# Fitting a minibinder to the F5/8 type C domain of hemocytin

The surface we are looking at lies on the F5/8 type C domain of hemocytin, from the silkworm Bombyx mori. It consists of a patch of strands bordered by loops that carry aromatic, small polar and acidic side chains. A helical minibinder of 93 residues covered it, mainly with its third helix. All structures and outcomes here were computed, and none has been checked by experiment.

Here is the target: CTEPLGLIGELPLENIQVSSNSEEKDYLSINGNRGWKPLYNTPGWVMFDFTGPRNITGILTKGGNDGWVTSYKVLYTSDFETFNPVIDKDGKEKIFPANFDGIVSVTNEFHPPIRARYLKVLPQKWNKNIELRIEPIGC

And here is the starting binder: SSYFEKVKKKSEKVLKKYQKKAKEVREEHKATSDPKEKERIRKRAEKYGKEVEKYTKKLEKADTKQNPEERKVLHEYLDQLSFVKAFFFMLLK

A model of the two together, with the target as the first chain:
């Protein structure tokens, strides 16, 4: 259960929404040479609609030439009403360590996997600016 | 500034309008099982999403001229409007 669920997995661009700069959503692709950059670092988020519930086991991220995300949090939902945070062992919202540069990918795993239709990823900290390439992983 | 106050007031109106429309569209979609009516509601939601998107692009351009505190307020409206836009484009597909 480690298949690409995002742009590499051929999720249509219309199934992805971003906080700003929607004209450049295709830059979210891991295969590109740069990442998506919101117009403002706050707010900054990406949301995926998988069209039905999926088992989501992880997220792979990269940065870009003008910055990279160093940590993010994750919300998920199936009804678009109650967004549930991914929780750490202490019962607090989990903050995932992300990238250390603009080139090398980082993968974070969910233990346990989550099951949801919608996944929202919210950068929390970054170097220079938010610049993000991202692929959810699952089945 | 008077420009900021006008943008803020407009943003609040737009947000409230489309939050209400989002709730209405969701309720109407849930209340019918007729596929033709569901499709009509989905198309209306898509239209609302495009209207919100048009306004958010306008608001994004206005933000570049605000002081830091004013920018924070506008960013909060942008966040909420972008979420409502996502609702219109995603939920009823």
């Amino acid at each position: 259960c480690t298949e690409p669920l995002g742009l590499i997995g051929e999720l249509p661009l219309e199934n992805i929404q971003v906080s700003s700069n929607s004209e450049e959503k295709d830059y979210l692709s891991i295969n590109g040479n740069r990442g998506w950059k919101p117009l403002y670092n706050t707010p900054g988020w990406v949301m995926f609609d998988f069209t039905g519930p999926r088992n989501i086991t992880g997220i792979l991220t990269k940065g870009g030439n003008d910055g990279w995300v160093t940590s993010y949090k994750v919300l998920y939902t199936s009804d678009f009403e109650t967004f549930n945070p991914v929780i750490d062992k202490d019962g607090k919202e989990k903050i995932f360590p992300a990238n250390f540069d603009g080139i090398v990918s980082v993968t974070n795993e969910f233990h346990p996997p989550i099951r949801a239709r919608y996944l929202k990823v919210l950068p929390q900290k970054w170097n220079k600016n938010i610049e993000l390439r991202i692929e959810p992983i699952g089945c | 500034s008077s420009y900021f106050e006008k943008v803020k007031k407009k943003s609040e109106k737009v947000l409230k309008k489309y939050q209400k429309k989002a709730k209405e569209v969701r309720e109407e979609h849930k209340a019918t099982s007729d596929p033709k009516e569901k499709e009509r509601i989905r198309k209306r939601a898509e239209k609302y999403g495009k209207e919100v998107e048009k306004y958010t692009k306008k608001l994004e351009k206005a933000d570049t001229k605000q002081n830091p505190e004013e920018r924070k307020v506008l960013h909060e409206y942008l966040d909420q409007l972008s979420f409502v836009k996502a609702f219109f484009f995603m939920l009823l597909k």

Each step made one mutation in the parent, meaning the best design up to that point, and was judged against it.

## The strand patch and its acidic edge

We began by changing binder methionine 90 to phenylalanine. From the third helix, the methionine had rested against target Ile16, Gln17, Met47, Asp49, Phe80 and Tyr118, with a backbone hydrogen bond to Arg117. Predicted affinity increased, and this variant became the parent. The ring kept those contacts and also reached target Asn15, so it may have filled the patch more fully in this setting.

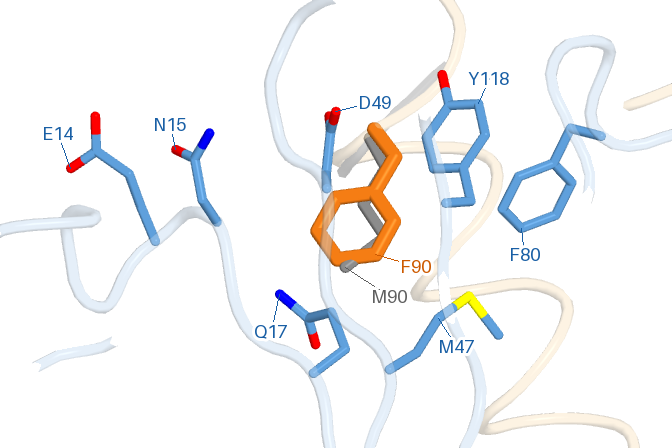
Methionine 90 to phenylalanine, with the old side chain gray, the new one orange and target residues, including Asn15, Met47, Phe80 and Tyr118, blue. Throughout, dashed lines are the polar contacts of just the one model drawn; the text follows the consensus of the predictions, so the two can differ.

The next step took binder arginine 26 to histidine, in the first helix. The arginine had formed a salt bridge with target Glu81 and a hydrogen bond to the backbone of target Asp79. Predicted affinity decreased sharply, so the parent stayed. Histidine still touched Glu81, but both polar links were gone, as was the salt bridge from binder Lys30 to Glu81. A shorter, mostly neutral side chain probably could not satisfy this acidic edge.

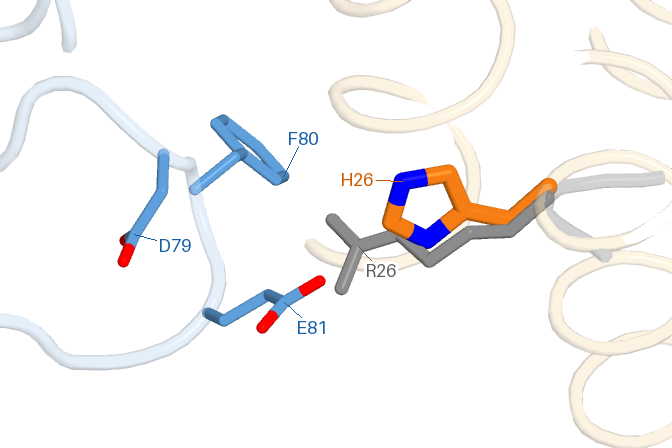
Arginine 26 to histidine, beside target Asp79, Phe80 and Glu81.

## Around the target's Tyr40 loop

On the third helix, we changed binder histidine 75 to leucine. The histidine had leaned on target Tyr40 and Pro43 and hydrogen-bonded to the backbone of Thr42. Predicted affinity hardly moved, and the mutation was set aside. Leucine retained the packing without the hydrogen bond, which suggests that the bond contributed little overall.

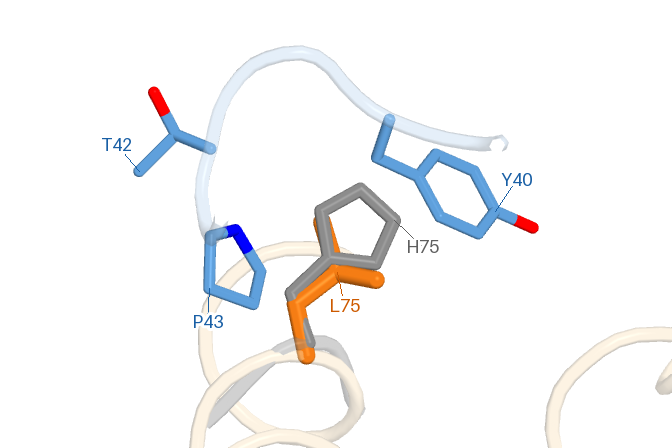
Histidine 75 to leucine, with target Tyr40, Thr42 and Pro43.

Then came binder aspartate 63 to isoleucine, in the second helix, where the aspartate had lain against target Tyr40. This was predicted to stabilize the complex, and it was carried forward. Isoleucine contacted both Leu39 and Tyr40 of the target, and binder Thr64 also met Tyr40. Binder His75 meanwhile traded target Tyr40 and Pro43 for Leu39 and a hydrogen bond to the Thr42 side chain. A branched hydrocarbon likely suited this leucine and aromatic ring better than a charged group, which is costly to pull out of water.

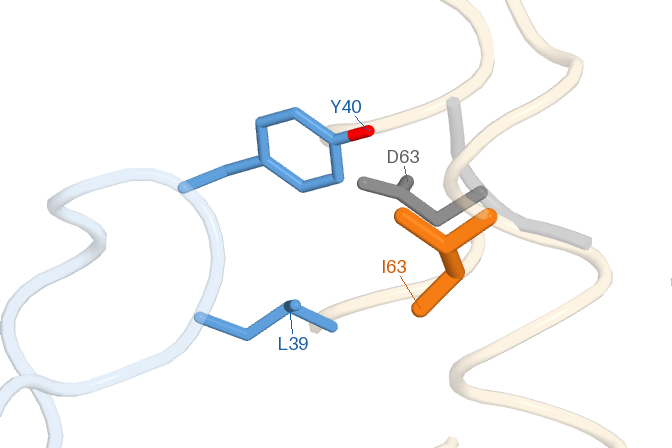
Aspartate 63 to isoleucine, next to target Leu39 and Tyr40.

Binder Arg71, on the third helix, also rested on target Tyr40, and the following step changed arginine 71 to tyrosine. The mutation was expected neither to help nor to hurt, and arginine stayed. Tyrosine made no lasting contact with the target. The backbone of binder residues 63 to 65 gained hydrogen bonds to Tyr40, but other links were lost, including a salt bridge between binder Lys57 and target Glu23. The gains and losses may have cancelled.

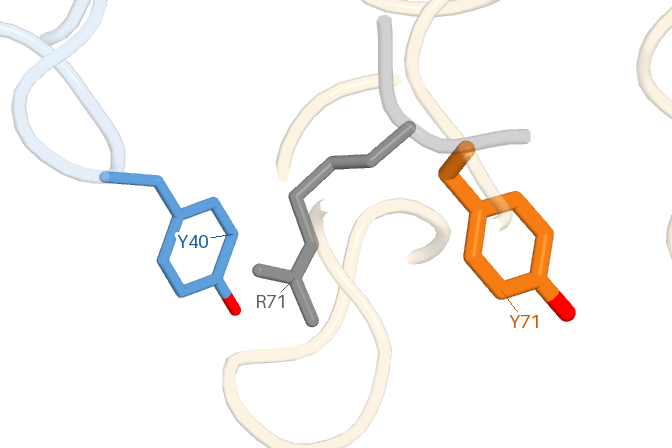
Arginine 71 to tyrosine, shown with target Tyr40.

## Along the third helix and its tip

At the binder's C-terminus, we changed lysine 93 to glutamine. The lysine had donated a hydrogen bond to target Asn15. The complex was predicted to be about as stable as before, so the parent was retained. Glutamine only grazed target Glu14, Asn15, Asp49, Thr51 and Arg117. An exposed hydrogen bond at a chain end competes with water and was probably worth little.

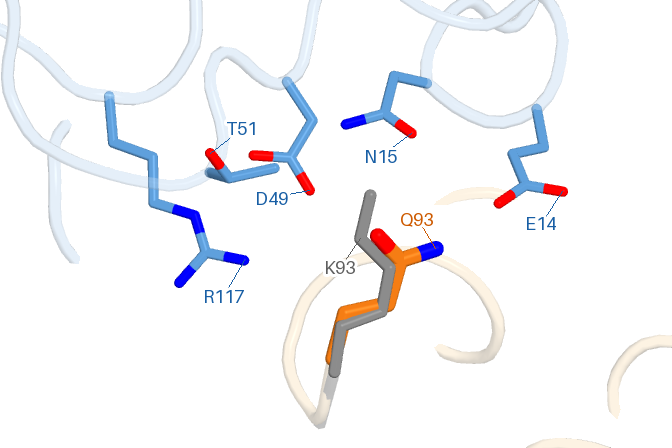
Lysine 93 to glutamine, near target Glu14, Asn15, Asp49, Thr51 and Arg117.

Midway along the third helix, the mutation was binder serine 82 to histidine. The serine had sat against target Ser19 and Trp45, hydrogen-bonding to the Ser19 backbone. This change was predicted to destabilize the complex severely and was dropped. The binder could not be placed reliably, so there were no new contacts to interpret. A plausible reading is that the ring was too large for the space the serine had occupied.

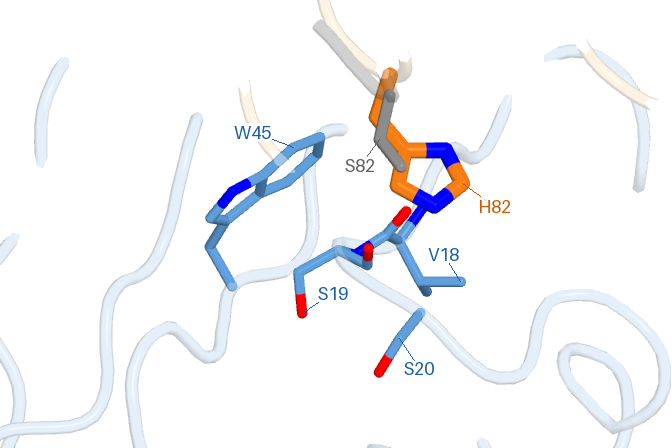
Serine 82 to histidine, with target Val18, Ser19, Ser20 and Trp45.

Toward the tip of that helix, we took binder leucine 91 to alanine. The leucine had touched target Phe80. The mutation was expected to help, and it joined the parent. Alanine still touched Phe80, while binder Ala86 gained contact with target Met47 and the backbone of binder Phe90 hydrogen-bonded to target Tyr118. Binder Lys93 let go of target Asn15. Removing bulk may have allowed the helix to settle better onto the strands.

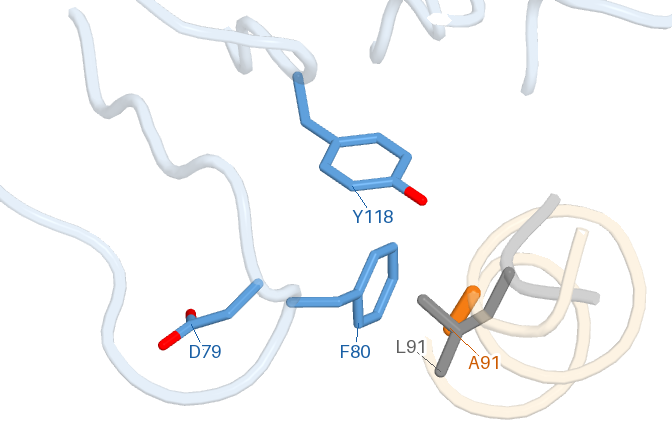
Leucine 91 to alanine, beside target Asp79, Phe80 and Tyr118.

## The target's Trp45 and the neighboring loops

Next was binder aspartate 79 to glutamine, at a third-helix position that had accepted a hydrogen bond from target Trp45. Predicted affinity was essentially unchanged, and aspartate remained. Glutamine bonded to the backbone of target Pro43 instead, while binder His75 and Ala86 lost some contacts. One polar link apparently stood in for another.

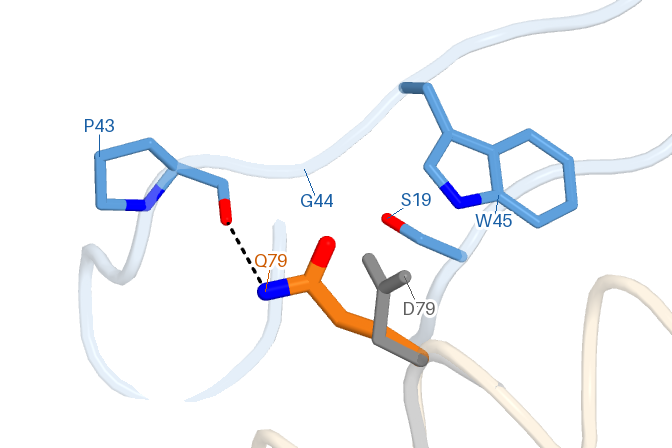
Binder aspartate 79 to glutamine, among target Ser19, Pro43, Gly44 and Trp45.

One helical turn away, we changed binder histidine 75 to tyrosine. In this parent, the histidine touched target Leu39 and Thr42 and hydrogen-bonded to the latter. The mutation made little difference to predicted stability and was not kept. Tyrosine spread across target Leu39, Tyr40 and Thr42 and bonded to the Leu39 backbone. However, binder Ile63 lost contact with Tyr40, and binder Arg26 lost its bond to target Asp79, so the larger ring seems merely to have redistributed the contacts.

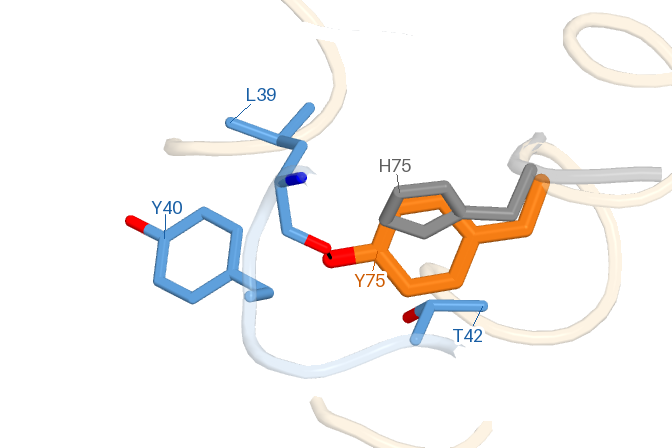
Histidine 75 to tyrosine, with target Leu39, Tyr40 and Thr42.

Another step changed binder serine 82 to glutamine, putting a flexible amide where the hydroxyl had met target Ser19 and Trp45. A large decrease in predicted affinity followed, and serine stayed. No trustworthy arrangement of the complex emerged. Since glutamine can also form hydrogen bonds, its length was the likelier problem.

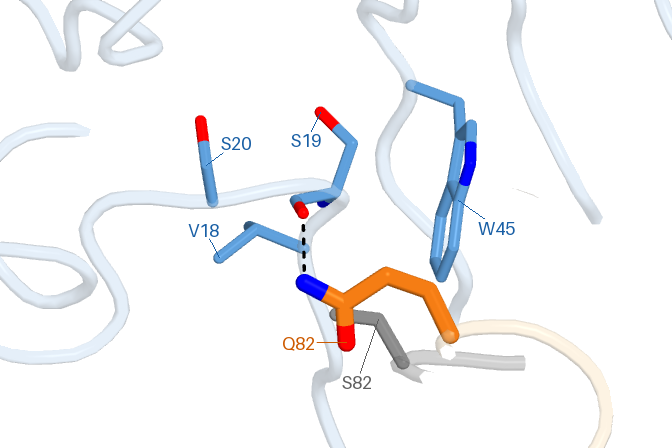
Serine 82 to glutamine, near target Val18, Ser19, Ser20 and Trp45.

We then took binder serine 82 to tryptophan, offering an aromatic surface to target Trp45 in place of the hydroxyl bonded to target Ser19. This was expected to hurt badly, and the parent stood. Once again the binder's placement was uncertain. Three chemically different, larger replacements had all fared poorly, which pointed to tight space, perhaps together with a need for the serine's particular hydrogen bond.

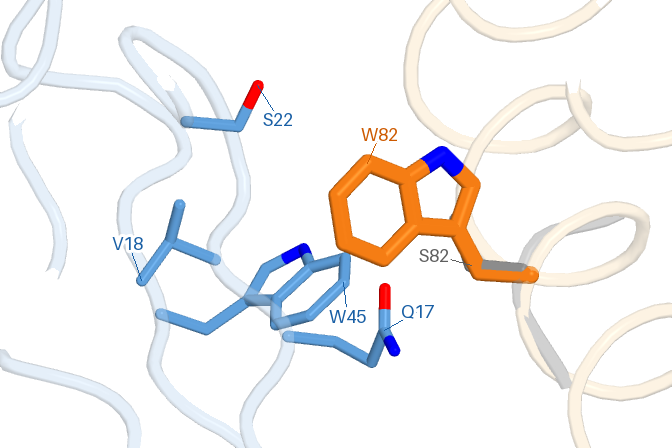
Serine 82 to tryptophan, with the old binder laid onto the new pose, beside target Gln17, Val18, Ser22 and Trp45.

## Beside the target's Gln17 strand

Further along the third helix, we reversed a charge with binder lysine 85 to glutamate. The lysine had hydrogen-bonded to target Ser22. Predicted affinity held roughly level, and the mutation was left behind. Glutamate only brushed target Gln17, while the backbone of binder Ser82 bonded to Gln17 and binder Phe83 reached target Trp45. These adjustments may have made up for the missing bond.

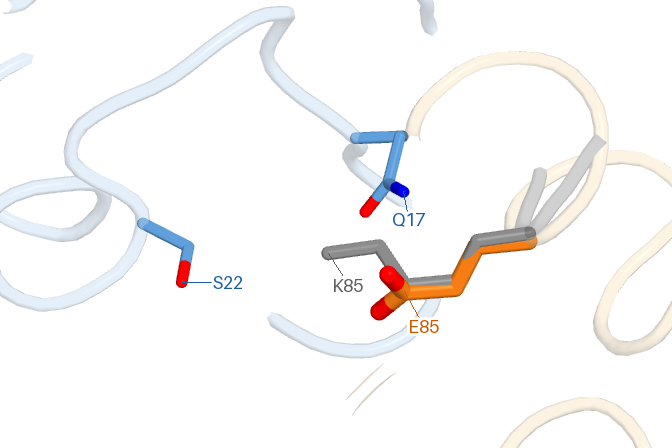
Lysine 85 to glutamate, with target Gln17 and Ser22.

We also changed binder phenylalanine 90 to methionine, restoring the starting residue. The ring had covered target Asn15, Ile16, Gln17, Met47, Asp49, Phe80 and Tyr118. The complex was predicted to be about equally stable, so phenylalanine stayed. Methionine reached all of those residues except Met47 and preserved the backbone bonds to target Arg117 and Tyr118. The ring's earlier advantage thus seemed to depend on context, and with binder Ile63 and Ala91 present, either side chain served.

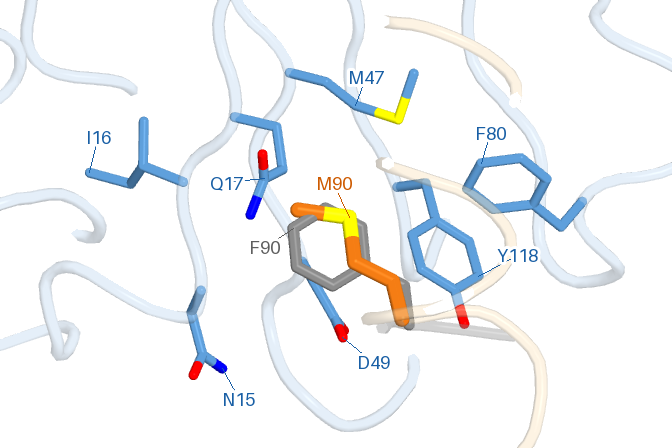
Phenylalanine 90 to methionine, against target Asn15, Ile16, Gln17, Met47, Asp49, Phe80 and Tyr118.

## The interface as a whole

The best design combined methionine 90 to phenylalanine, aspartate 63 to isoleucine and leucine 91 to alanine. Its predicted affinity was far above that of the start, and its interface was modelled with confidence.

Here is its sequence: SSYFEKVKKKSEKVLKKYQKKAKEVREEHKATSDPKEKERIRKRAEKYGKEVEKYTKKLEKAITKQNPEERKVLHEYLDQLSFVKAFFFFALK

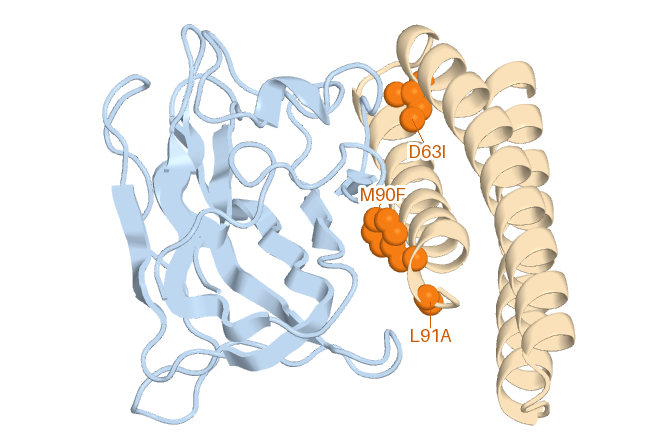
The whole final complex, with the target pale blue, the binder pale orange and the side chains that differ from the start as orange spheres.

So what did this target want from a binder? The predictions favored a large hydrophobic side chain at binder position 90, phenylalanine or methionine, lying across the strand patch. Next door at 91, they preferred alanine to leucine against target Phe80. Binder Phe83, Ala86 and Phe87 completed that nonpolar face, although they were never varied. At binder position 63, isoleucine was favored over aspartate beside target Leu39 and Tyr40.

The predictions were strictest at two polar binder positions. They favored arginine at 26, long and positive enough to pair with target Glu81 and reach the nearby backbone, and the small serine at 82, tucked against target Ser19 and Trp45. Binder positions 71, 75, 79, 85 and 93 tolerated the replacements tried, with no clear predicted gain. What the predictions argued against was giving up the charge and reach at 26, or adding bulk at 82.